# Design review: an antibody Fv against a DUF2249 domain-containing protein

## The starting design and how it sits

The starting design is an antibody Fv directed at a DUF2249 domain-containing protein from Gammaproteobacteria. Every structure and binding effect described here is computed, not measured.

Target sequence: MELDVSELEPCEPMMQIRAALEQLTVGESLVVYHRMEPVLLYPTLEQHGFSWRCETGVSHPVKLTIWRSA

Starting design: VH: EVQLVESGGGLIQPGGSLRLSCAASGFTLSDFPMSWVRQAPGKGLEWVSVILFGGITVYADSVKGRFTISRDNSKNTLYLQMSSLRAEDTAVYYCARIDDNHFAYWGQGTMVTVSS VL: DIQMTQSPFTLSASVGDRVTITCRASQSVRNYLNWYQQKPGKAPKLLIYAASTLHSGVPSRFSGSESGTDFTLTISSLQPEDFATYYCQQMYQLPLTFGQGTKVEIK

Structure prediction before any mutation:
């Protein structure tokens, strides 16, 4: 499951990520292409049982991979 | 037009309680992280608290356990409940909207004075 | 916690001067560094975010740059309305922290 939120208005990236996470099943990953690292998302991810990995890249400033914790 | 208006400041004795309000207009408050930032007279800015998506709250160590950030979406209003107030809590308190990774909009501030 | 150290604390300048204010982070904040302007009795106002991106409506005489953990706010030609206090602020990790401020005063 992939999302590109790099060009969205403020608040739109978070809303789309939340919607995608609600549909995410165990064993799936959500890959988010973002303009910046969404550090204020991380407390919410941790409290709702998600794990994540953030990578920087040439084609996108940020690639964030999110999955349900075991 | 985005506007933030703080109210509820005043003079209070040490150990007292006070609730600050921040009325938001021009946007839906629950769509954004919201923060309180304070400034003691003649001093710099100090982050106090943030409320994030899902109602997750985070506090500076200096206020943890004494202050509570909350919101009422039906009134589009942010709150800061302050208790066990100390002299060092004397400050102008600003509410601010966070757009991605910056404080894009600020209220005018409300003054809280904690003095015997 | 990430400490933000600004210098100088106070700066005296004349209209037309080039003004440089520096901010050092105690550890990497990548480019998640913002600059704010505050005039007496007023709320802070966003100038620059992501180290170098001008906020909408901010005059082009303001610019920001970074080198490692050192960040610079530059005003290319100081105007009368630029006499104010300037704050840097990191948004890389909680708790969010500000520099102590730099007051730009008329010489």
């Amino acid at each position: 499951m992939e999302l590109d939120v790099s060009e969205l208005e403020p608040c739109e990236p978070m809303m789309q990520i939340r919607a995608a996470l609600e549909q995410l099943t165990v064993g799936e990953s959500l890959v988010v292409y973002h303009r910046m690292e969404p550090v204020l998302l991380y407390p919410t991810l941790e409290q709702h049982g998600f794990s994540w990995r953030c990578e920087t890249g040439v084609s996108h400033p940020v690639k964030l991979t999110i999955w349900r914790s075991a | 037009e985005v506007q933030l208006v703080e109210s509820g400041g005043g003079l209070i004795q040490p150990g007292g309680s006070l609730r600050l309000s921040c009325a938001a207009s021009g946007f839906t408050l629950s769509d954004f992280p919201m923060s309180w930032v304070r400034q003691a007279p003649g001093k710099g800015l100090e982050w106090v608290s943030v409320i994030l998506f899902g109602g997750i709250t985070v506090y500076a160590d200096s206020v943890k356990g004494r202050f509570t950030i909350s919101r009422d979406n039906s009134k589009n209003t942010l709150y800061l409940q302050m208790s066990s107030l100390r002299a060092e809590d004397t400050a102008v308190y600003y509410c601010a909207r966070i757009d991605d990774n910056h404080f894009a909009y600020w209220g005018q501030g409300t003054m809280v004075t904690v003095s015997s | 916690d990430i400490q933000m150290t600004q210098s100088p604390f106070t700066l005296s300048a004349s209209v037309g001067d080039r003004v440089t204010i520096t901010c050092r982070a105690s550890q990497s904040v990548r480019n998640y560094l913002n600059w704010y302007q505050q005039k007496p009795g007023k709320a802070p106002k966003l100038l620059i975010y992501a180290a170098s991106t001008l906020h909408s409506g901010v005059p082009s005489r303001f610019s920001g740059s970074e080198s490692g953990t050192d960040f610079t706010l530059t005003i290319s030609s100081l105007q009368p309305e630029d006499f104010a206090t300037y704050y840097c602020q990191q948004m890389y990790q909680l708790p969010l922290t500000f520099g102590q401020g730099t007051k730009v005063e008329i010489k």

Binder residues carry H: for the heavy chain or L: for the light chain, and target residues have no prefix. Numbering is sequential along each chain and follows no antibody scheme.

In the starting model, H:Pro33, H:Leu52, H:Ile98 and L:Leu94 gather around Leu40, on a target helix. CDR-H2 continues over helical surface: H:Leu52 meets Pro43, H:Ile56 meets Thr44 and Gln47, and H:Phe53 lies against Met14 and Arg18. CDR-H1 and H:Asp99 cover the target loop containing Pro10 and Cys11. Another loop presents Met36 and Glu37 to CDR-H3 and CDR-L1, where L:Arg30 forms a salt bridge with Glu37.

Each variant is made from the incumbent, the best design so far, and compared with it.

## The heavy-chain loops

In the H:D31N variant, the predicted bond with the target is about as strong as in the starting design, which remains the incumbent. This CDR-H1 residue rests against Cys11 as either aspartate or asparagine, so its negative charge appears dispensable.

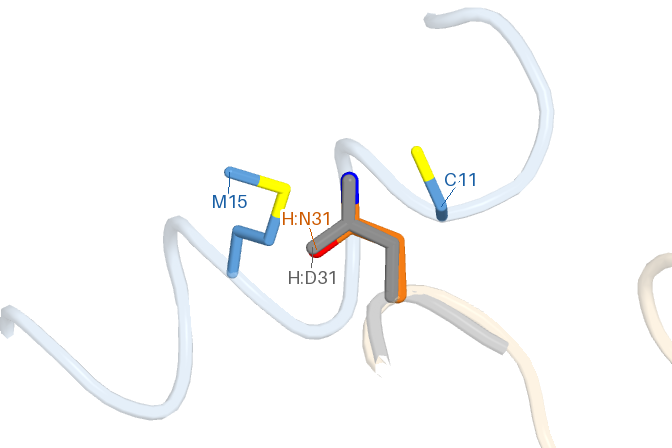
H:D31N beside target Cys11 and Met15, with the old side chain in gray, the new one in orange and target residues in blue. In every panel, a dashed line is a polar contact in that particular model; some don't hold up in repeat predictions, and the text doesn't count them.

After H:D31Y, the binder is expected to show roughly the incumbent's affinity, and the mutation is not kept. Tyrosine trades the Cys11 contact for one with Met15. The position seems to accept quite different side chains without benefiting from either replacement.

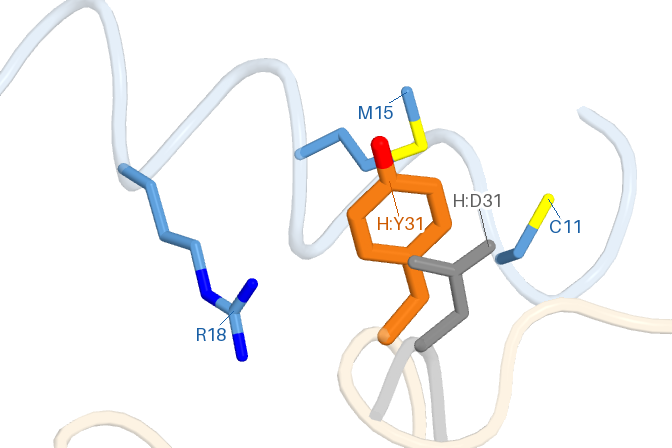
H:D31Y with target Cys11, Met15 and Arg18.

H:F53V, compared with the incumbent, is predicted to reduce affinity. In CDR-H2, phenylalanine spans Met14 and Arg18 while its backbone hydrogen-bonds to Thr44. Valine keeps only Met14, probably because a short, branched side chain cannot cover the surface that the ring does.

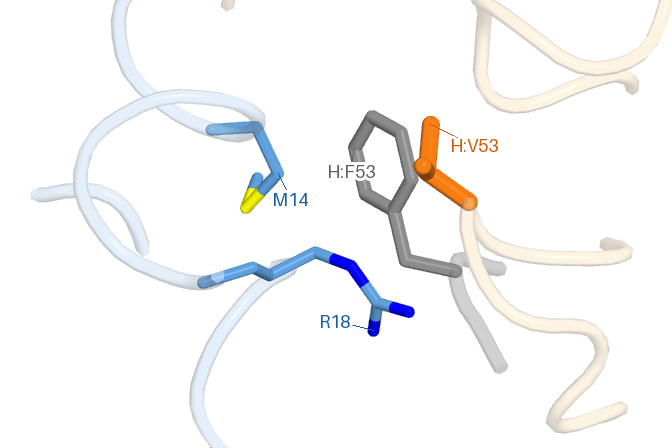
H:F53V with target Met14 and Arg18.

The computed effect of H:D100S on binding is strongly negative. The CDR-H3 aspartate lies against Met36, whereas the serine variant cannot be placed reliably on the target. The carboxylate may support polar interactions or the loop's shape, but the Met36 contact alone does not explain so large a loss.

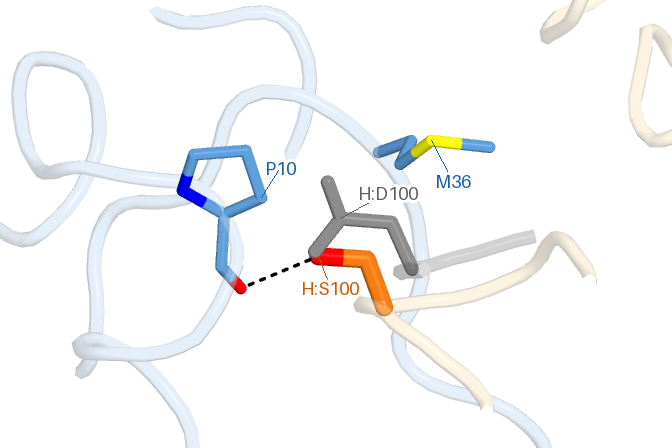
H:D100S with target Pro10 and Met36.

## Around Leu40 and the neighbouring helical surface

Modelling of H:L52F against the target places it far below the incumbent. The CDR-H2 leucine fits against Leu40 and Pro43, and with phenylalanine the binding geometry becomes uncertain. Both side chains are hydrophobic, which suggests that the ring's size or shape is the problem.

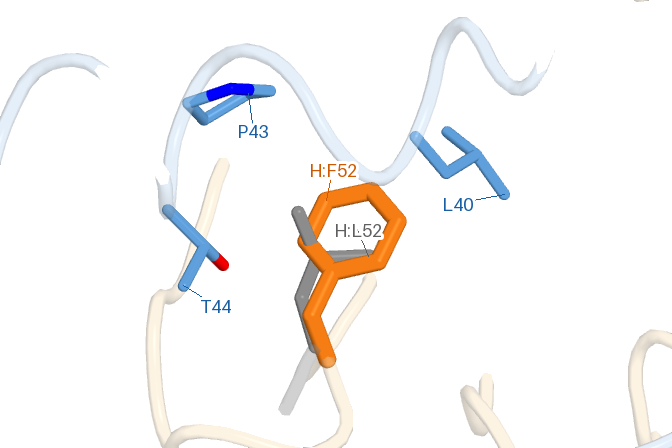
H:L52F, laid onto the earlier design's pose, with target Leu40, Pro43 and Thr44.

In the H:I98H variant, binding is predicted to be weaker than in the incumbent. Isoleucine gives CDR-H3 a nonpolar contact with Leu40, while no dependable arrangement emerges for histidine. A flat, polar imidazole is plausibly a poorer partner for the target's leucine.

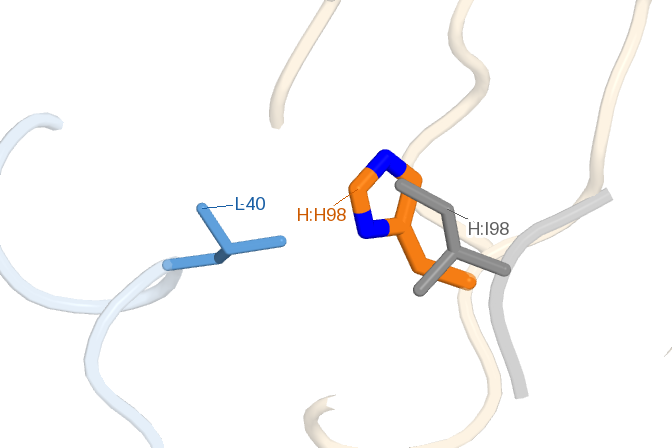
H:I98H with target Leu40.

After L:L94Y, the binder is expected to show a large loss in affinity relative to the incumbent. The leucine reaches Leu40 from CDR-L3, and the model cannot say where the tyrosine sits. As with H:L52F, an aromatic ring may be too bulky for a space that suits leucine.

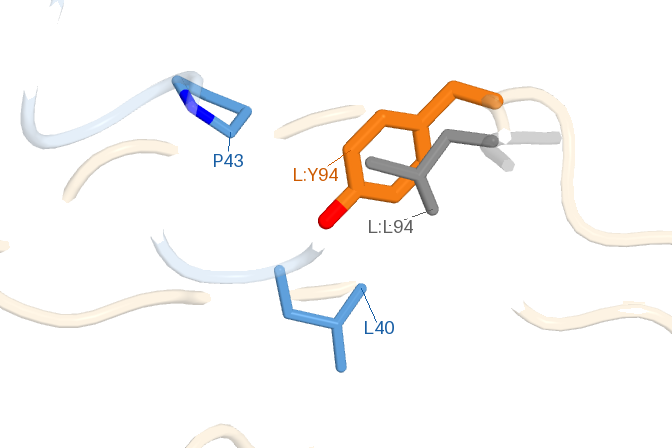
L:L94Y with target Leu40 and Pro43.

H:F53L is predicted to lower affinity compared with the incumbent. Its placement is too doubtful to show whether the contacts with Met14, Arg18 and Thr44 survive. Since valine and leucine both fall short, this CDR-H2 position probably needs the broad face of a ring as well as hydrophobicity.

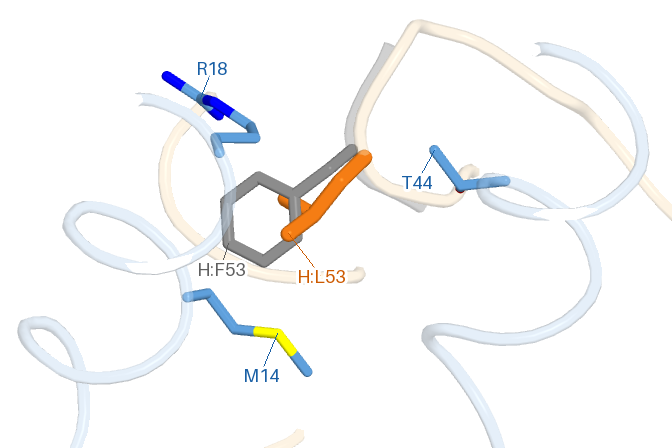
H:F53L with target Met14, Arg18 and Thr44.

## The CDR3 loops along Met36 to Leu40

The predicted effect of L:Y92R on binding is positive, and this variant becomes the incumbent. The CDR-L3 tyrosine only grazes Glu37 and Val39, whereas arginine forms a salt bridge with Glu37, already the partner of L:Arg30. Charge pairing is the likeliest source of the gain, though the heavy chain also resettles. H:Phe53 now leans on Thr44, H:Asp99 shifts from Pro10 to Cys11, H:Asp100 hydrogen-bonds to the Cys11 backbone, and H:Pro33 loses touch with Leu40.

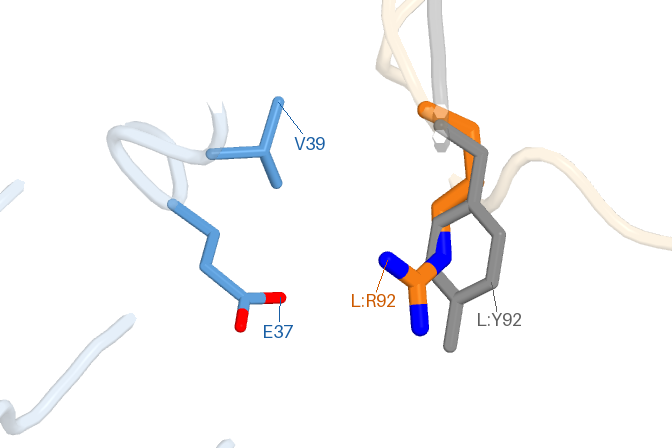
L:Y92R with target Glu37 and Val39.

Modelling of H:N101H places it below the new incumbent. Histidine keeps this CDR-H3 asparagine's contact with Met36 and its hydrogen bond to the Glu37 backbone, and also reaches Pro38. Next door, however, H:Asp100 loses the Pro13 contact and Met14 backbone hydrogen bond that it has in the incumbent. The larger residue may gain its contact at its neighbour's expense.

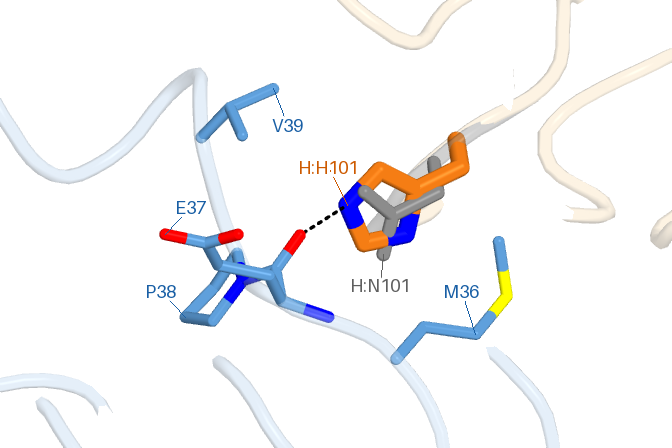
H:N101H with target Met36, Glu37, Pro38 and Val39.

In the L:L96F variant, the modelled bond with the target is weaker than in the incumbent. This CDR-L3 leucine has no lasting target contact, and phenylalanine extends to Leu40. H:Pro33 regains Leu40 and H:Asp100 forms a salt bridge with Arg35, but L:Leu94 leaves Leu40, L:Ala50 leaves Met36, and H:Asp100 loses its bond to the Met14 backbone. The ring seems to make room for itself by displacing existing contacts.

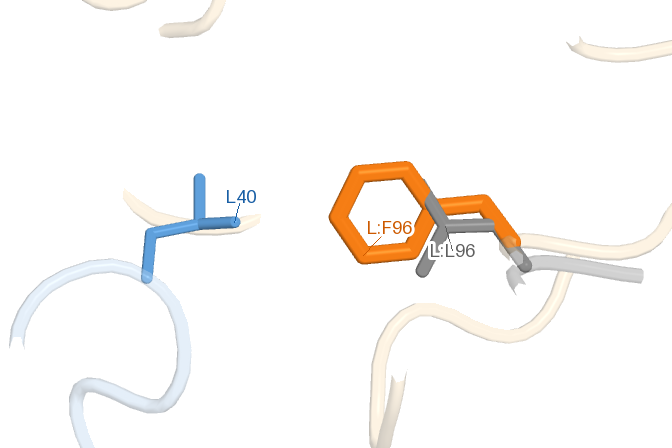
L:L96F with target Leu40.

## The heavy chain facing Pro10 to Arg18

After H:S30G, the binder is expected to lose affinity relative to the incumbent. Serine and glycine alike only brush Arg18 from CDR-H1, but H:Asp99 loses its Cys11 contact. The cost is probably indirect, perhaps because glycine makes the loop more flexible.

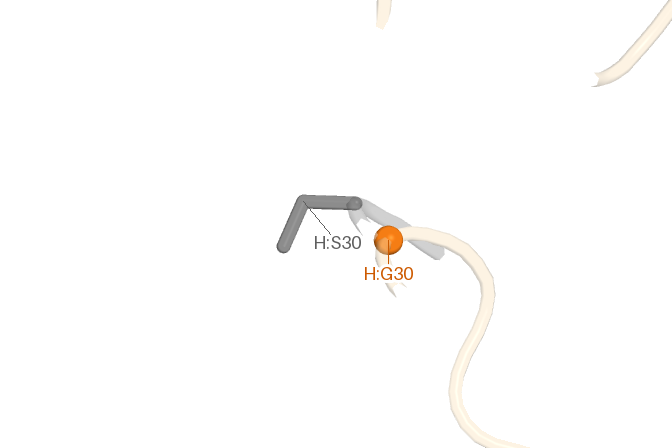
H:S30G, with no target residue close enough to be drawn.

H:D99I, compared with the incumbent, is predicted to reduce affinity sharply. Isoleucine touches Pro10 where aspartate touches Cys11. Its CDR-H3 neighbour H:Asp100 gives up Pro13 and its hydrogen bonds to the Cys11 and Met14 backbone, taking up Met36 and a salt bridge with Arg35 instead. A branched hydrophobe here appears to redirect the loop, and the new contacts do not compensate.

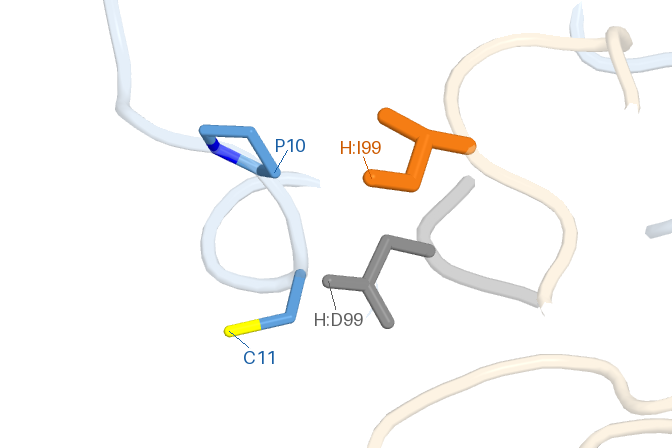
H:D99I with target Pro10 and Cys11.

The computed effect of H:R97S on binding is negative. At the base of CDR-H3, arginine only just reaches Cys11, and serine has no consistent target contact. H:Asp99 picks up Pro10, but H:His102 and the framework residue L:Tyr49 both lose it, and H:Asp100 loses its Met14 hydrogen bond. The arginine may matter mainly by holding the surrounding residues in position.

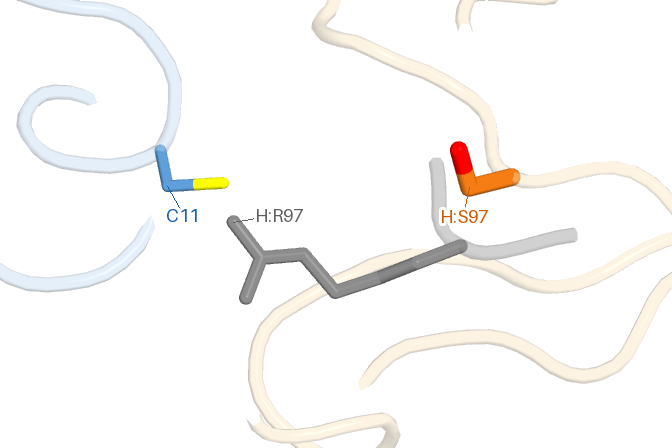
H:R97S with target Cys11.

Modelling of H:S30K places it about level with the incumbent, so serine stays. Lysine gives up the faint contact with Arg18, while H:Asp100 gains packing against Cys11. That lysine is tolerated and glycine is not suggests that this CDR-H1 position contributes through backbone shape more than through touching the target.

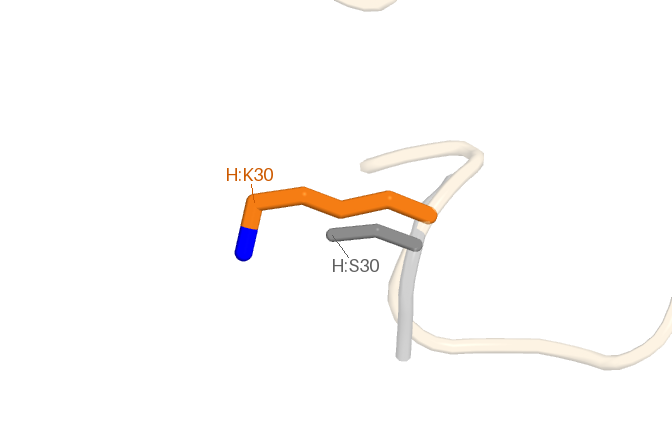
H:S30K, with no target residue near enough to appear.

## CDR-L1 against Met36 and Glu37

In the L:Y32H variant, predicted binding is far stronger than in the incumbent, and the mutation is carried forward with L:Y92R. Tyrosine lies against Met36 and Glu37 and hydrogen-bonds to the Glu37 backbone. Histidine keeps the packing and adds Val39, although that hydrogen bond disappears, as does the one from H:Asp100 to Met14. The smaller ring may seat more closely against the target loop, but the contacts explain the size of the gain only in part.

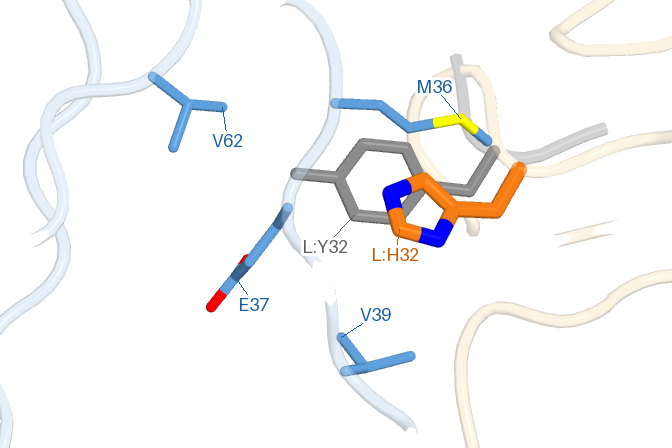
L:Y32H with target Met36, Glu37, Val39 and Val62.

## The base of CDR-H3 and the edge of CDR-H1

After H:A104G, the binder is expected to gain affinity, and this variant becomes the incumbent. Neither residue makes sustained contact with the target. Elsewhere, H:Asp100 gains packing against Cys11 and H:Leu52 loses Leu40. Glycine may let the base of CDR-H3 adopt a more suitable shape, though the contacts offer no clear explanation.

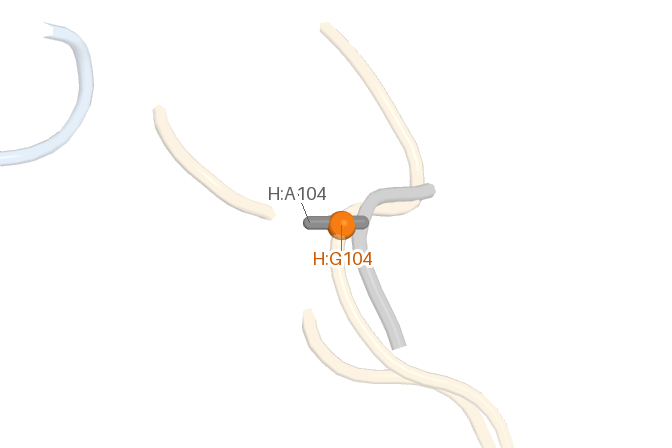
H:A104G, with no target residue within drawing distance.

H:P33I, compared with the incumbent, is predicted to enhance affinity and is kept. In the incumbent, this CDR-H1 proline no longer engages the target steadily, whereas isoleucine reaches Leu40. A longer aliphatic side chain plausibly fills nonpolar space that proline leaves open.

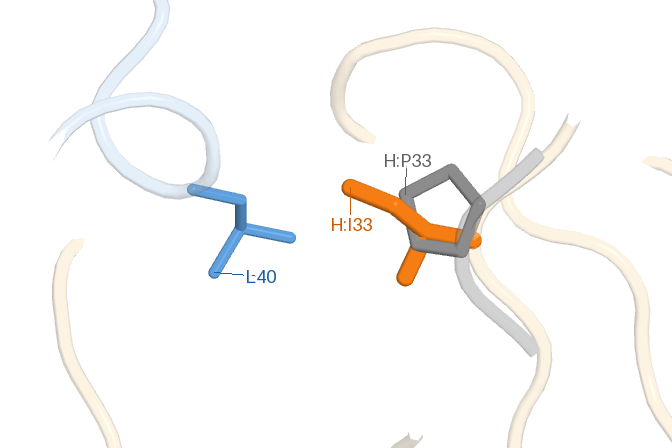
H:P33I with target Leu40.

## The whole interface

The best design combines L:Y92R, L:Y32H, H:A104G and H:P33I. It is predicted to bind far better than the starting design, and its interface is modelled with confidence.

Final design: VH: EVQLVESGGGLIQPGGSLRLSCAASGFTLSDFIMSWVRQAPGKGLEWVSVILFGGITVYADSVKGRFTISRDNSKNTLYLQMSSLRAEDTAVYYCARIDDNHFGYWGQGTMVTVSS VL: DIQMTQSPFTLSASVGDRVTITCRASQSVRNHLNWYQQKPGKAPKLLIYAASTLHSGVPSRFSGSESGTDFTLTISSLQPEDFATYYCQQMRQLPLTFGQGTKVEIK

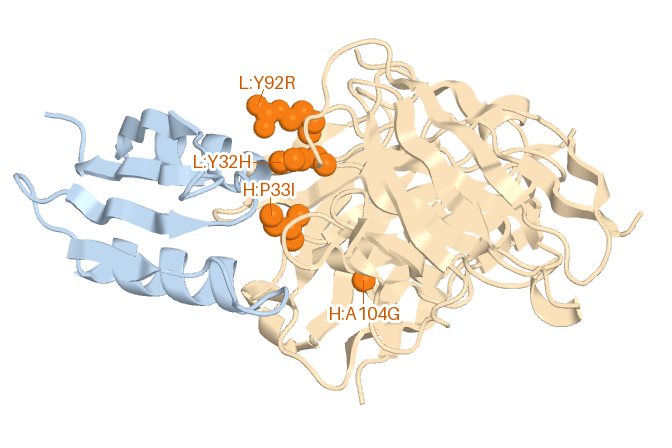
The whole final complex, with the target in pale blue, the binder in pale orange and side chains that differ from the start as orange spheres.

Around Leu40, the predictions favor nonpolar, non-aromatic side chains, supplied by H:Ile33, H:Ile98, L:Met91 and L:Leu94. H:Leu52 and H:Ile56 extend that surface over Pro43. Every aromatic ring tried around Leu40, at H:52, H:98, L:94 and L:96, lowers predicted affinity. The preference reverses over Met14 and Arg18, where phenylalanine at H:53 is favored above valine or leucine.

Along Met36 to Val39, they favor positive charge facing Glu37, from L:Arg30 and L:Arg92, and compact polar residues: histidine over tyrosine at L:32, and asparagine over histidine at H:101. Near Pro10 and Cys11, they favor keeping H:Arg97, H:Asp99 and H:Asp100, the last of which hydrogen-bonds to the Cys11 and Met14 backbone in the final model. The replacement tried at each of these aspartates carries a large predicted cost.

At the margins, H:31 tolerates the changes tried, and glycine is favored at H:104 but disfavored at H:30. Overall, the predictions favor aliphatic packing around Leu40, arginines beside Glu37 and an intact acidic pair in CDR-H3, and they disfavor added bulk that makes a new contact by dislodging existing ones.